Designing a minibinder for a hemerythrin-like protein

The target is a hemerythrin-like domain-containing protein from Terasakiella.

Target sequence: MKKTENYRSHHEQIRVILSDIKRGLDLDAVTQQPENITVHIRQLFGKFSTHLALEDRAFYPRAIANDNVALSSTARKFQEEMGGLGELFHAYRQKWPGPLAISKSPADFITETNNIISLLEKRLEREEGELYALYDRYA

Starting binder: MTKKRKEKIELLKELADDYSQLVKIFIEYNIKMAEKIKKLSDEDIEAFVYAIKDVNYEVYYAYQAIQETKTQIENLAEEIENE

Predicted starting complex, target first:
């Protein structure tokens, strides 16, 4: 069992939700039935928020305290970047809280949702390839 | 103790810490839910419904993560016992 197996499993659960969101990002579907995509957005933020909270309280402190400099310095870098990502998701959540907001600007919603998905997918890939790999090796 | 057994024991300790933090996160999400319910008024019912829906998924996924972590602890303990 890899040390980061549970964290990698959380990433896969997030990817499943992202796939559901991508499937629903058709302009006609979003315009006609914005309620359907709203459920998946709430699922994403509930799952992602929980994952980040666990990382912040358990994973990052262990990684930052590790004697291996490559691991501890990489963990500090990812932790600093988390604040900016958190702010972007907070702003997104405030702008698109439900079907009414989406109905008023469905094209803008799709564009901003694709941007958030891209940022999240990139973050997950970097964590797995850089941080989690170092943790599995040195922690 | 073998290197592999020692690594499994250290991982078990990390999973126990993860479990403890997830329980705290779960409790905090339930407190957040209770605080939103206490602030409910007739004028805020629609905002309340949206806020509750968001916290419901936070509570749900925290519970799910607790159960997954408990399962990993049990599986790892069995691996150590059967070693």
């Amino acid at each position: 069992m890899k040390k980061t197996e549970n964290y990698r499993s959380h990433h896969e659960q997030i990817r499943v939700i992202l796939s559901d969101i991508k499937r629903g990002l058709d302009l006609d579907a979003v315009t006609q039935q914005p309620e359907n995509i709203t459920v998946h957005i709430r699922q994403l933020f509930g799952k992602f928020s929980t994952h980040l909270a666990l990382e912040d309280r358990a994973f990052y402190p262990r990684a930052i305290a590790n004697d291996n400099v490559a691991l501890s310095s990489t963990a500090r870098k990812f932790q600093e970047e988390m604040g900016g990502l958190g702010e972007l998701f907070h702003a997104y959540r405030q702008k698109w809280p439900g079907p009414l907001a989406i109905s008023k600007s469905p094209a803008d919603f799709i564009t901003e949702t694709n941007n958030i998905i891209s940022l999240l997918e990139k973050r997950l890939e970097r964590e797995e390839g850089e941080l989690y790999a170092l943790y599995d090796r040195y922690a | 103790m073998t290197k592999k057994r020692k690594e499994k024991i250290e991982l078990l300790k990390e999973l126990a810490d993860d479990y403890s933090q997830l329980v705290k996160i779960f409790i905090e999400y339930n407190i957040k839910m209770a605080e939103k319910i206490k602030k409910l008024s007739d004028e805020d019912i629609e905002a309340f419904v949206y806020a509750i829906k968001d916290v419901n998924y936070e509570v749900y996924y925290a519970y799910q993560a607790i159960q997954e972590t408990k399962t990993q602890i049990e599986n790892l303990a069995e691996e150590i016992e059967n070693e």

All structures and effects on binding described here are computed, and none has been tested by experiment.

True or false: would L22N with A62T favor binding over the starting design? False; predicted binding is far worse. Leu22, on the binder's first helix, rests against target Leu54, and Asn22 keeps that contact with a polar amide, probably a poor partner for leucine. Position 62, on the second helix, only grazes target Thr50 either way. The starting design remains the running best.

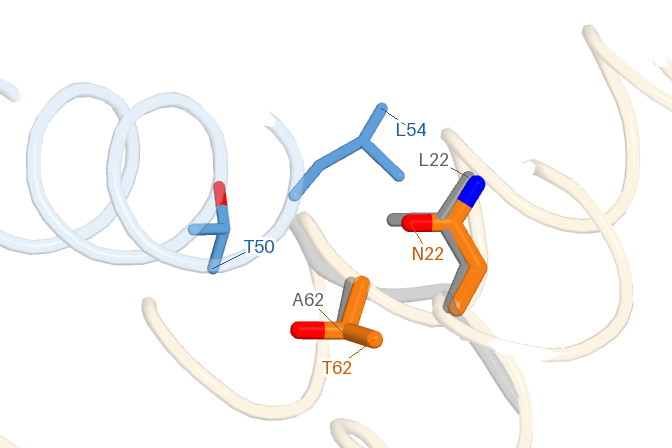
L22N and A62T near target Thr50 and Leu54, with old side chains gray, new ones orange and target residues blue. Dashes in these pictures mark polar contacts in a single prediction; some don't hold up in repeat predictions, and the text doesn't count them.

Is the E28L and E46D variant better, worse or a tie? Much worse, by prediction. Binder Glu28, on the first helix, forms a salt bridge with target Arg57, which uncharged Leu28 hardly reaches. On the second helix, Asp46 gives up only a faint contact with target Leu100, so the lost charge pair is the likelier cause.

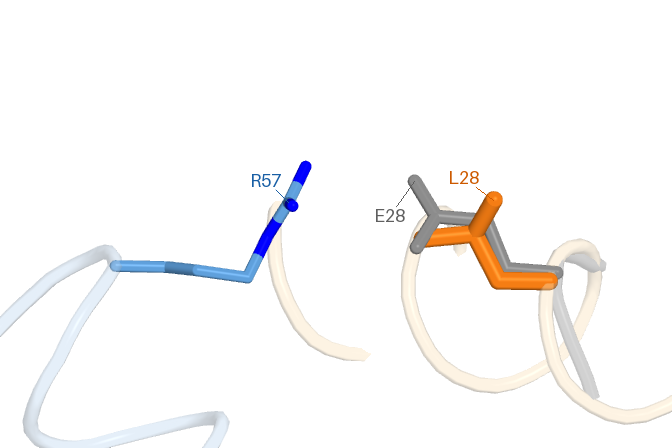
E28L beside target Arg57.

Are E10D and Y57T together positive, negative or null for affinity? Positive, the prediction says. Binder residue 10, on the first helix, brushes target Lys3 before and after, while nearby Glu14 gains contact with that lysine. On the second helix, Tyr57 lies against target Arg42 and Gln43, and the smaller Thr57 keeps only Arg42. These contacts do not clearly explain the gain. Both changes enter the running best.

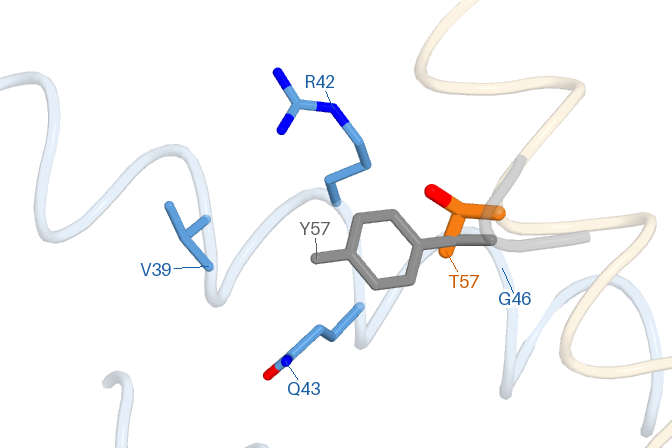
Y57T among target Val39, Arg42, Gln43 and Gly46.

Is it true that E58R with A65M would favor binding? No; the pair is expected to weaken it. On the binder's second helix, Glu58 leans on target Phe45, which Arg58 only skims. Met65 reaches target His10, Lys47, Thr50 and His51, where alanine merely grazed Thr50. Filling more space does not pay here, though either change could be responsible.

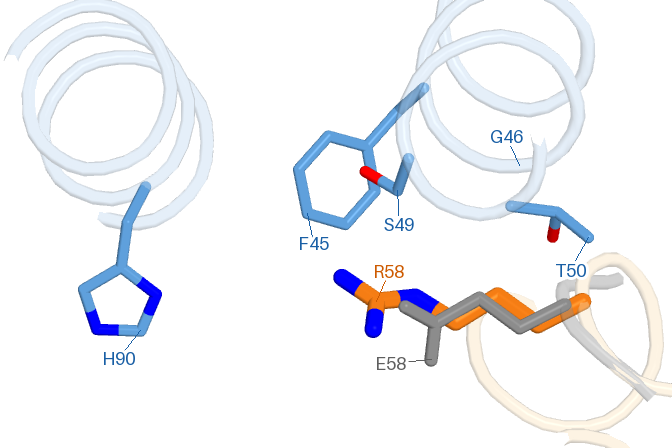
E58R near target Phe45, Gly46, Ser49, Thr50 and His90.

Should K32E with T69F be tagged better, worse or a tie? Worse, by a wide predicted margin. Binder Lys32 hardly meets the target, while Glu32 forms a salt bridge with target Arg93. Phe69 turns a faint contact with target Asn6 into packing against Asn6, Tyr7, His10 and Leu54. But binder Glu14 and Asp17 lose their salt bridges to target Lys3 and Arg62, respectively, perhaps because the bulky ring disturbs how the first helix sits.

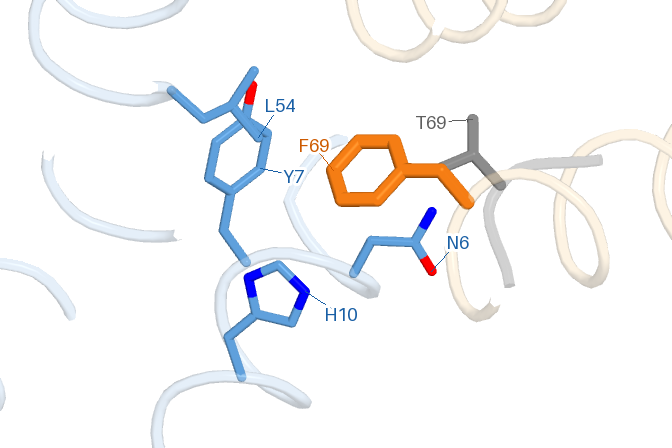
T69F among target Asn6, Tyr7, His10 and Leu54.

How do T57Q and E58M rate for affinity? Negative, in the model. Binder Gln57 adds target Gln43 to threonine's contact with Arg42, and Met58 lies on target Phe45 as glutamate did. Nearby, binder Asp54 loses its salt bridge with target Arg42, which may matter more than the added contact.

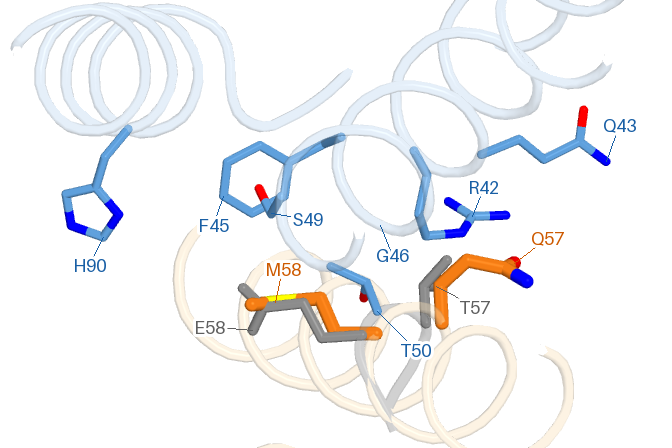
T57Q and E58M near target Arg42, Gln43, Phe45, Gly46, Ser49, Thr50 and His90.

True or false: would T57Y with T69L favor binding? False; predicted binding is about the same. Binder Tyr57 keeps target Arg42 and recovers Gln43, while Leu69, like threonine, just brushes target Asn6. The tie casts doubt on Thr57 as the source of the earlier gain. The running best is kept, as it is after any tie.

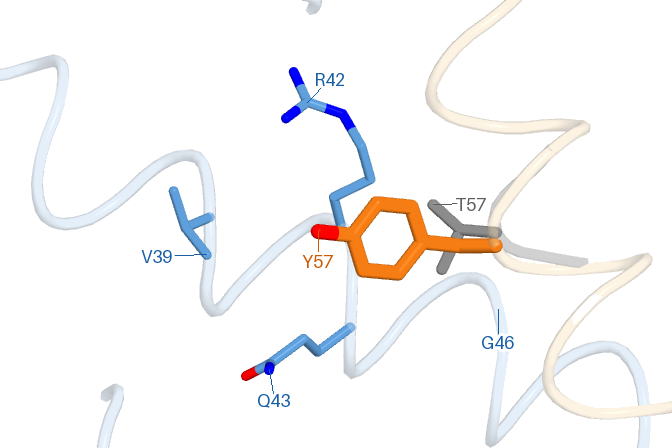
T57Y among target Val39, Arg42, Gln43 and Gly46.

Is the L11V and E68K variant better, worse or a tie? A predicted tie. Binder Leu11 touches target Met1 and Lys3, and the shorter valine holds only Lys3. On the second helix, Lys68 trades glutamate's hydrogen bond to target Gln13 for one to Ser9. Binder Asp10 also gains a salt bridge with target Lys3, so gains and losses may balance.

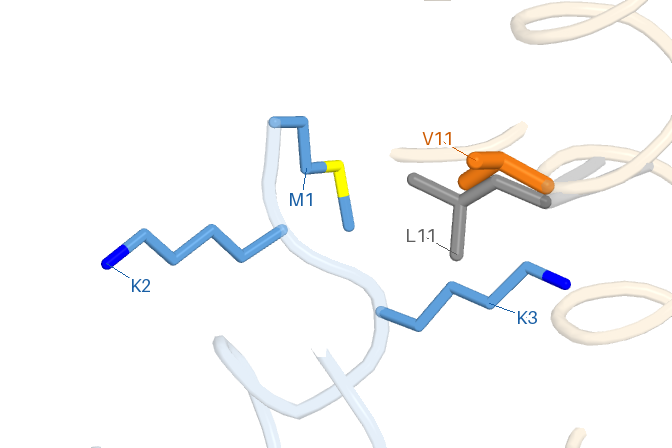
L11V beside target Met1, Lys2 and Lys3.

Are T57Y and V59I positive, negative or null for affinity? Null, most likely, going by the model. Binder Tyr57 again adds target Gln43 to the Arg42 contact, and neither valine nor isoleucine at 59 steadily touches the target. Tyrosine and threonine appear to serve about equally at 57.

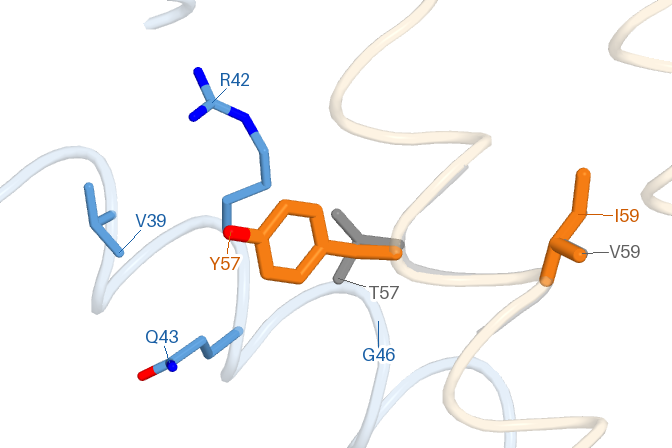
T57Y and V59I, shown with target Val39, Arg42, Gln43 and Gly46.

Is it true that E28D with A51S would favor binding? No; expected binding hardly moves. Binder Asp28 is one carbon shorter than glutamate but still forms the salt bridge with target Arg57, suggesting that charge matters more than length here. Binder position 51 has no lasting target contact as alanine or serine.

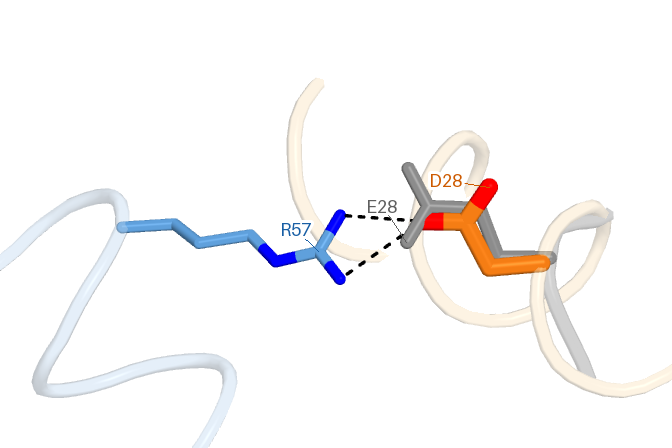
E28D beside target Arg57.

Which tag fits I25Q with T57N: better, worse or tie? Worse, with a large predicted loss. Ile25, on the binder's first helix, nestles against target Ala53, Leu54 and Arg57. Gln25 still touches Ala53 and Arg57 and hydrogen-bonds to the backbone of Thr50 and Leu54, but no longer packs on the leucine. Those bonds may not repay the lost hydrophobic contact. Binder Asn57 stays on target Arg42, yet the salt bridge from binder Asp54 to that arginine disappears, another possible cost.

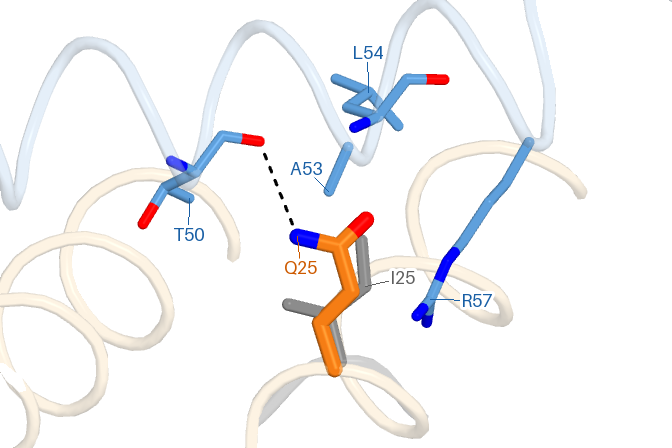
I25Q among target Thr50, Ala53, Leu54 and Arg57.

How do D10S and Y29L rate for affinity? Null, as far as the prediction can tell. Binder Ser10 makes a hydrogen bond to target Lys3, which aspartate only brushed. Binder Tyr29 skims target Ser49, Thr50 and Ala53, and Leu29 lets go of them. Neither first-helix position seems to carry much of the interface.

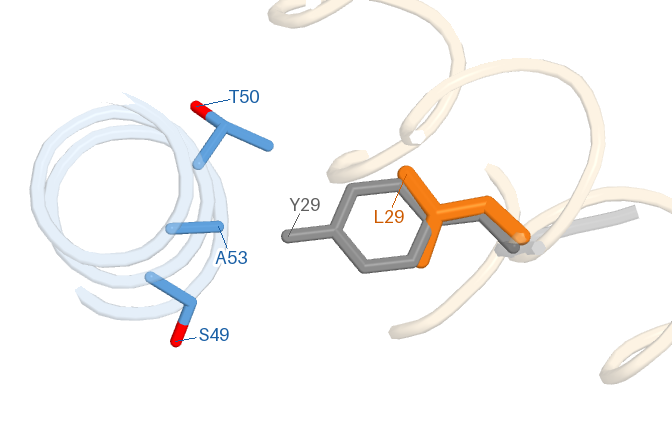
Y29L near target Ser49, Thr50 and Ala53.

True or false: would E28D with T57Y favor binding? False; modeled binding is essentially unchanged. Binder Asp28 preserves the salt bridge to target Arg57, and binder Tyr57 covers target Arg42 and Gln43. Both changes have appeared in ties with other partners, and they behave the same way together.

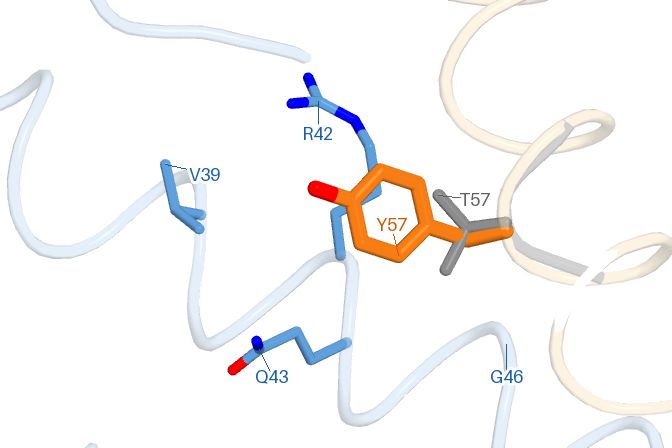
T57Y with target Val39, Arg42, Gln43 and Gly46.

Is the K53D and T69I variant better, worse or a tie? Far worse, according to the model. Lys53, on the binder's second helix, lies against target Arg42 despite their like charges. Aspartate might seem a natural partner for arginine, but Asp53 makes no stable target contact. Ile69 also loses threonine's light touch on target Asn6. Lysine's long chain may supply useful packing, although the two changes cannot be separated.

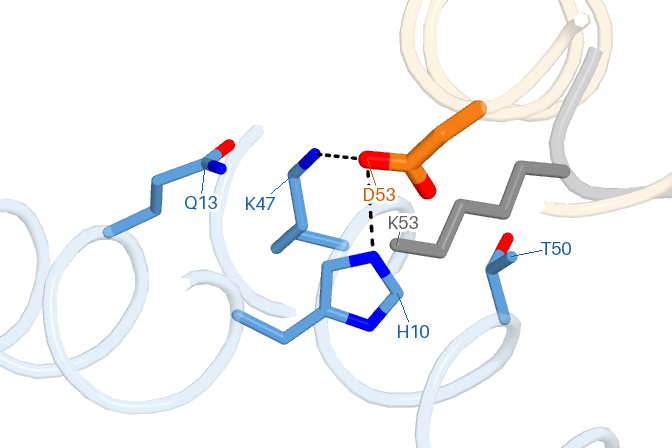
K53D with target His10, Gln13, Lys47 and Thr50, the old binder overlaid on the new pose.

Are E14K and E28Q positive, negative or null for affinity? Strongly negative, by prediction. Binder Glu14 forms salt bridges with target Lys3 and Arg62 and a hydrogen bond with Tyr135, whereas Lys14 merely rests against Arg62. Neutral Gln28 loses hold of target Arg57. Removing two acids that face basic residues probably explains the drop.

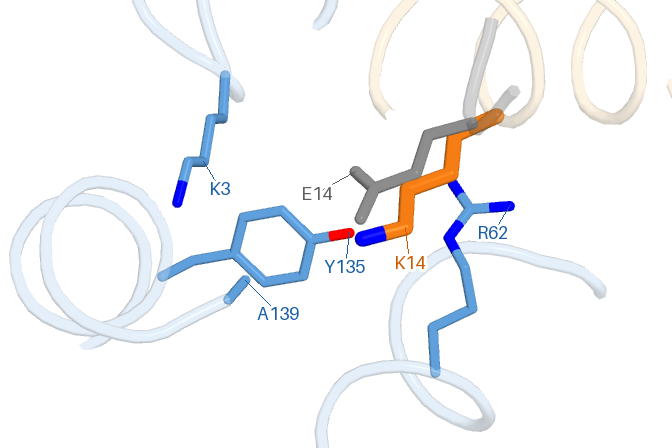
E14K near target Lys3, Arg62, Tyr135 and Ala139.

Is it true that E14R with Y29H would favor binding? No; it is predicted to disfavor binding. Binder Arg14 touches target Arg62 and Ala139, but it gives up glutamate's salt bridges and hydrogen bond and brings a positive charge close to Arg62. Binder His29, like tyrosine, only skims the target. Since Leu29 was tolerated, the charge reversal at 14 is the stronger suspect.

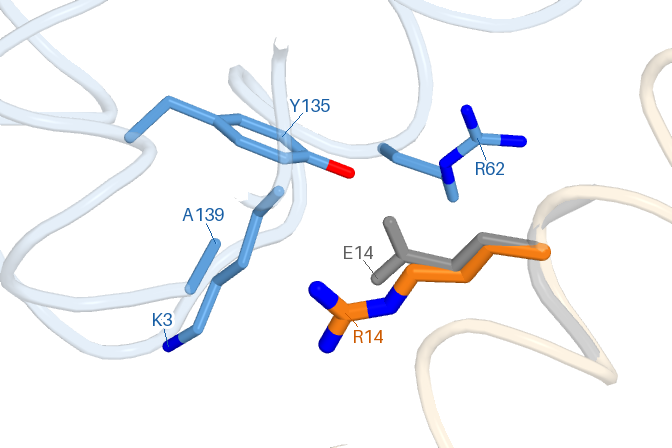
E14R near target Lys3, Arg62, Tyr135 and Ala139.

Should E7L with Y50N be tagged better, worse or a tie? Better, the model predicts. Glu7, early in the binder's first helix, has no steady target contact, while Leu7 settles against target Met1 and Lys3, and binder Lys8 also reaches Met1. On the second helix, Tyr50 lies on the target loop at Pro97 and Gly98 and on Pro99, all of which Asn50 only grazes. The new hydrophobic contact plausibly helps, but neither change is tested alone. Both join the running best.

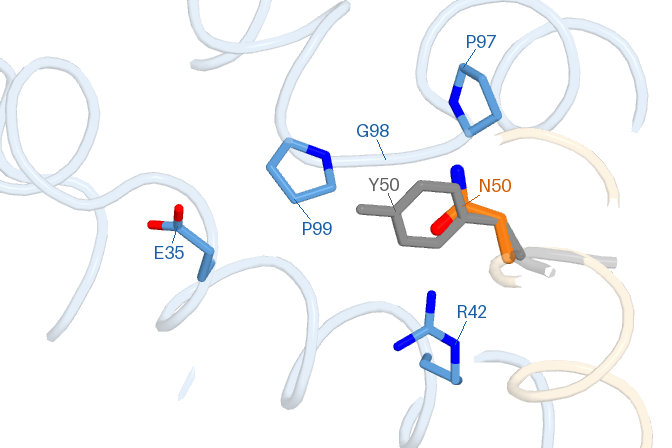
Y50N near target Glu35, Arg42, Pro97, Gly98 and Pro99.

How do K53L and E58K rate for affinity? Negative, with a large expected loss. The binder shifts on the target, and Leu53 lands on target His10, Lys47 and Thr50, leaving the Arg42 contact that lysine made. Binder Lys58 loses glutamate's faint contacts with target Gly46, Ser49 and Thr50. Binder Leu7 and Lys8 also come away from target Met1, so the pair seems to unsettle the wider interface.

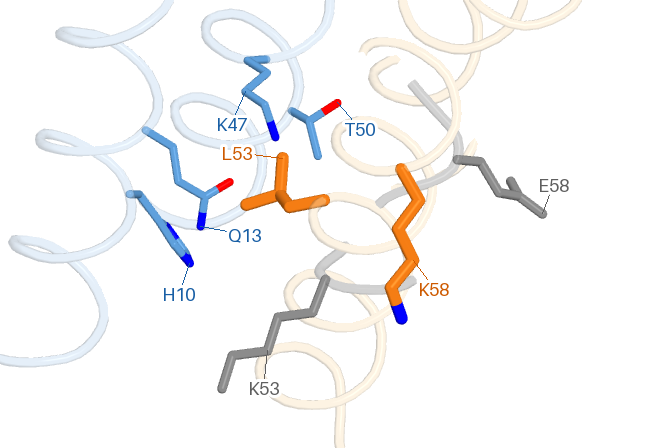
K53L and E58K with target His10, Gln13, Lys47 and Thr50, the old binder overlaid on the new pose.

The best design overall carries E7L, E10D, Y50N and Y57T. It is predicted to bind better than the starting design, and its interface is modeled with confidence.

Final binder: MTKKRKLKIDLLKELADDYSQLVKIFIEYNIKMAEKIKKLSDEDIEAFVNAIKDVNTEVYYAYQAIQETKTQIENLAEEIENE

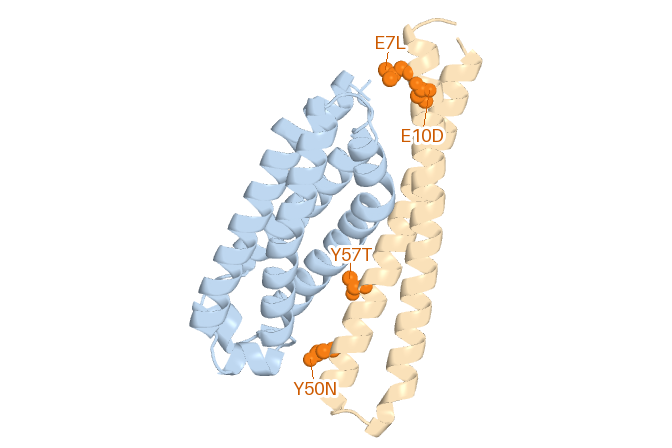
The final complex, with the target pale blue, the binder pale orange and side chains that differ from the start as orange spheres.

The predictions favor a binder that meets this target's basic residues with acids. Glu14 pairs with target Lys3 and Arg62, Asp17 and Asp18 with Arg62, glutamate or aspartate at 28 with Arg57, and Asp54 with Arg42 and Arg93. They also favor hydrophobic side chains along the binder's first helix: Leu22 and Ile25 against target Leu54, and Leu7 with Leu11 against Met1 and Lys3. On the second helix, they support keeping Lys53 and Glu58, with threonine or tyrosine at 57 against target Arg42. Binder Tyr61 lies on target Gln43, Gly46 and Lys47, though it is never varied.

Because every variant pairs two changes, the warnings are inferences. The predictions argue against a positive charge at binder position 14, a neutral residue at 28, and polar amides at 22, 25 or 57. Extra contact from Met65 or Phe69 also comes with weaker predicted binding, so added bulk appears less valuable than keeping the existing charge pairs and hydrophobic packing in place.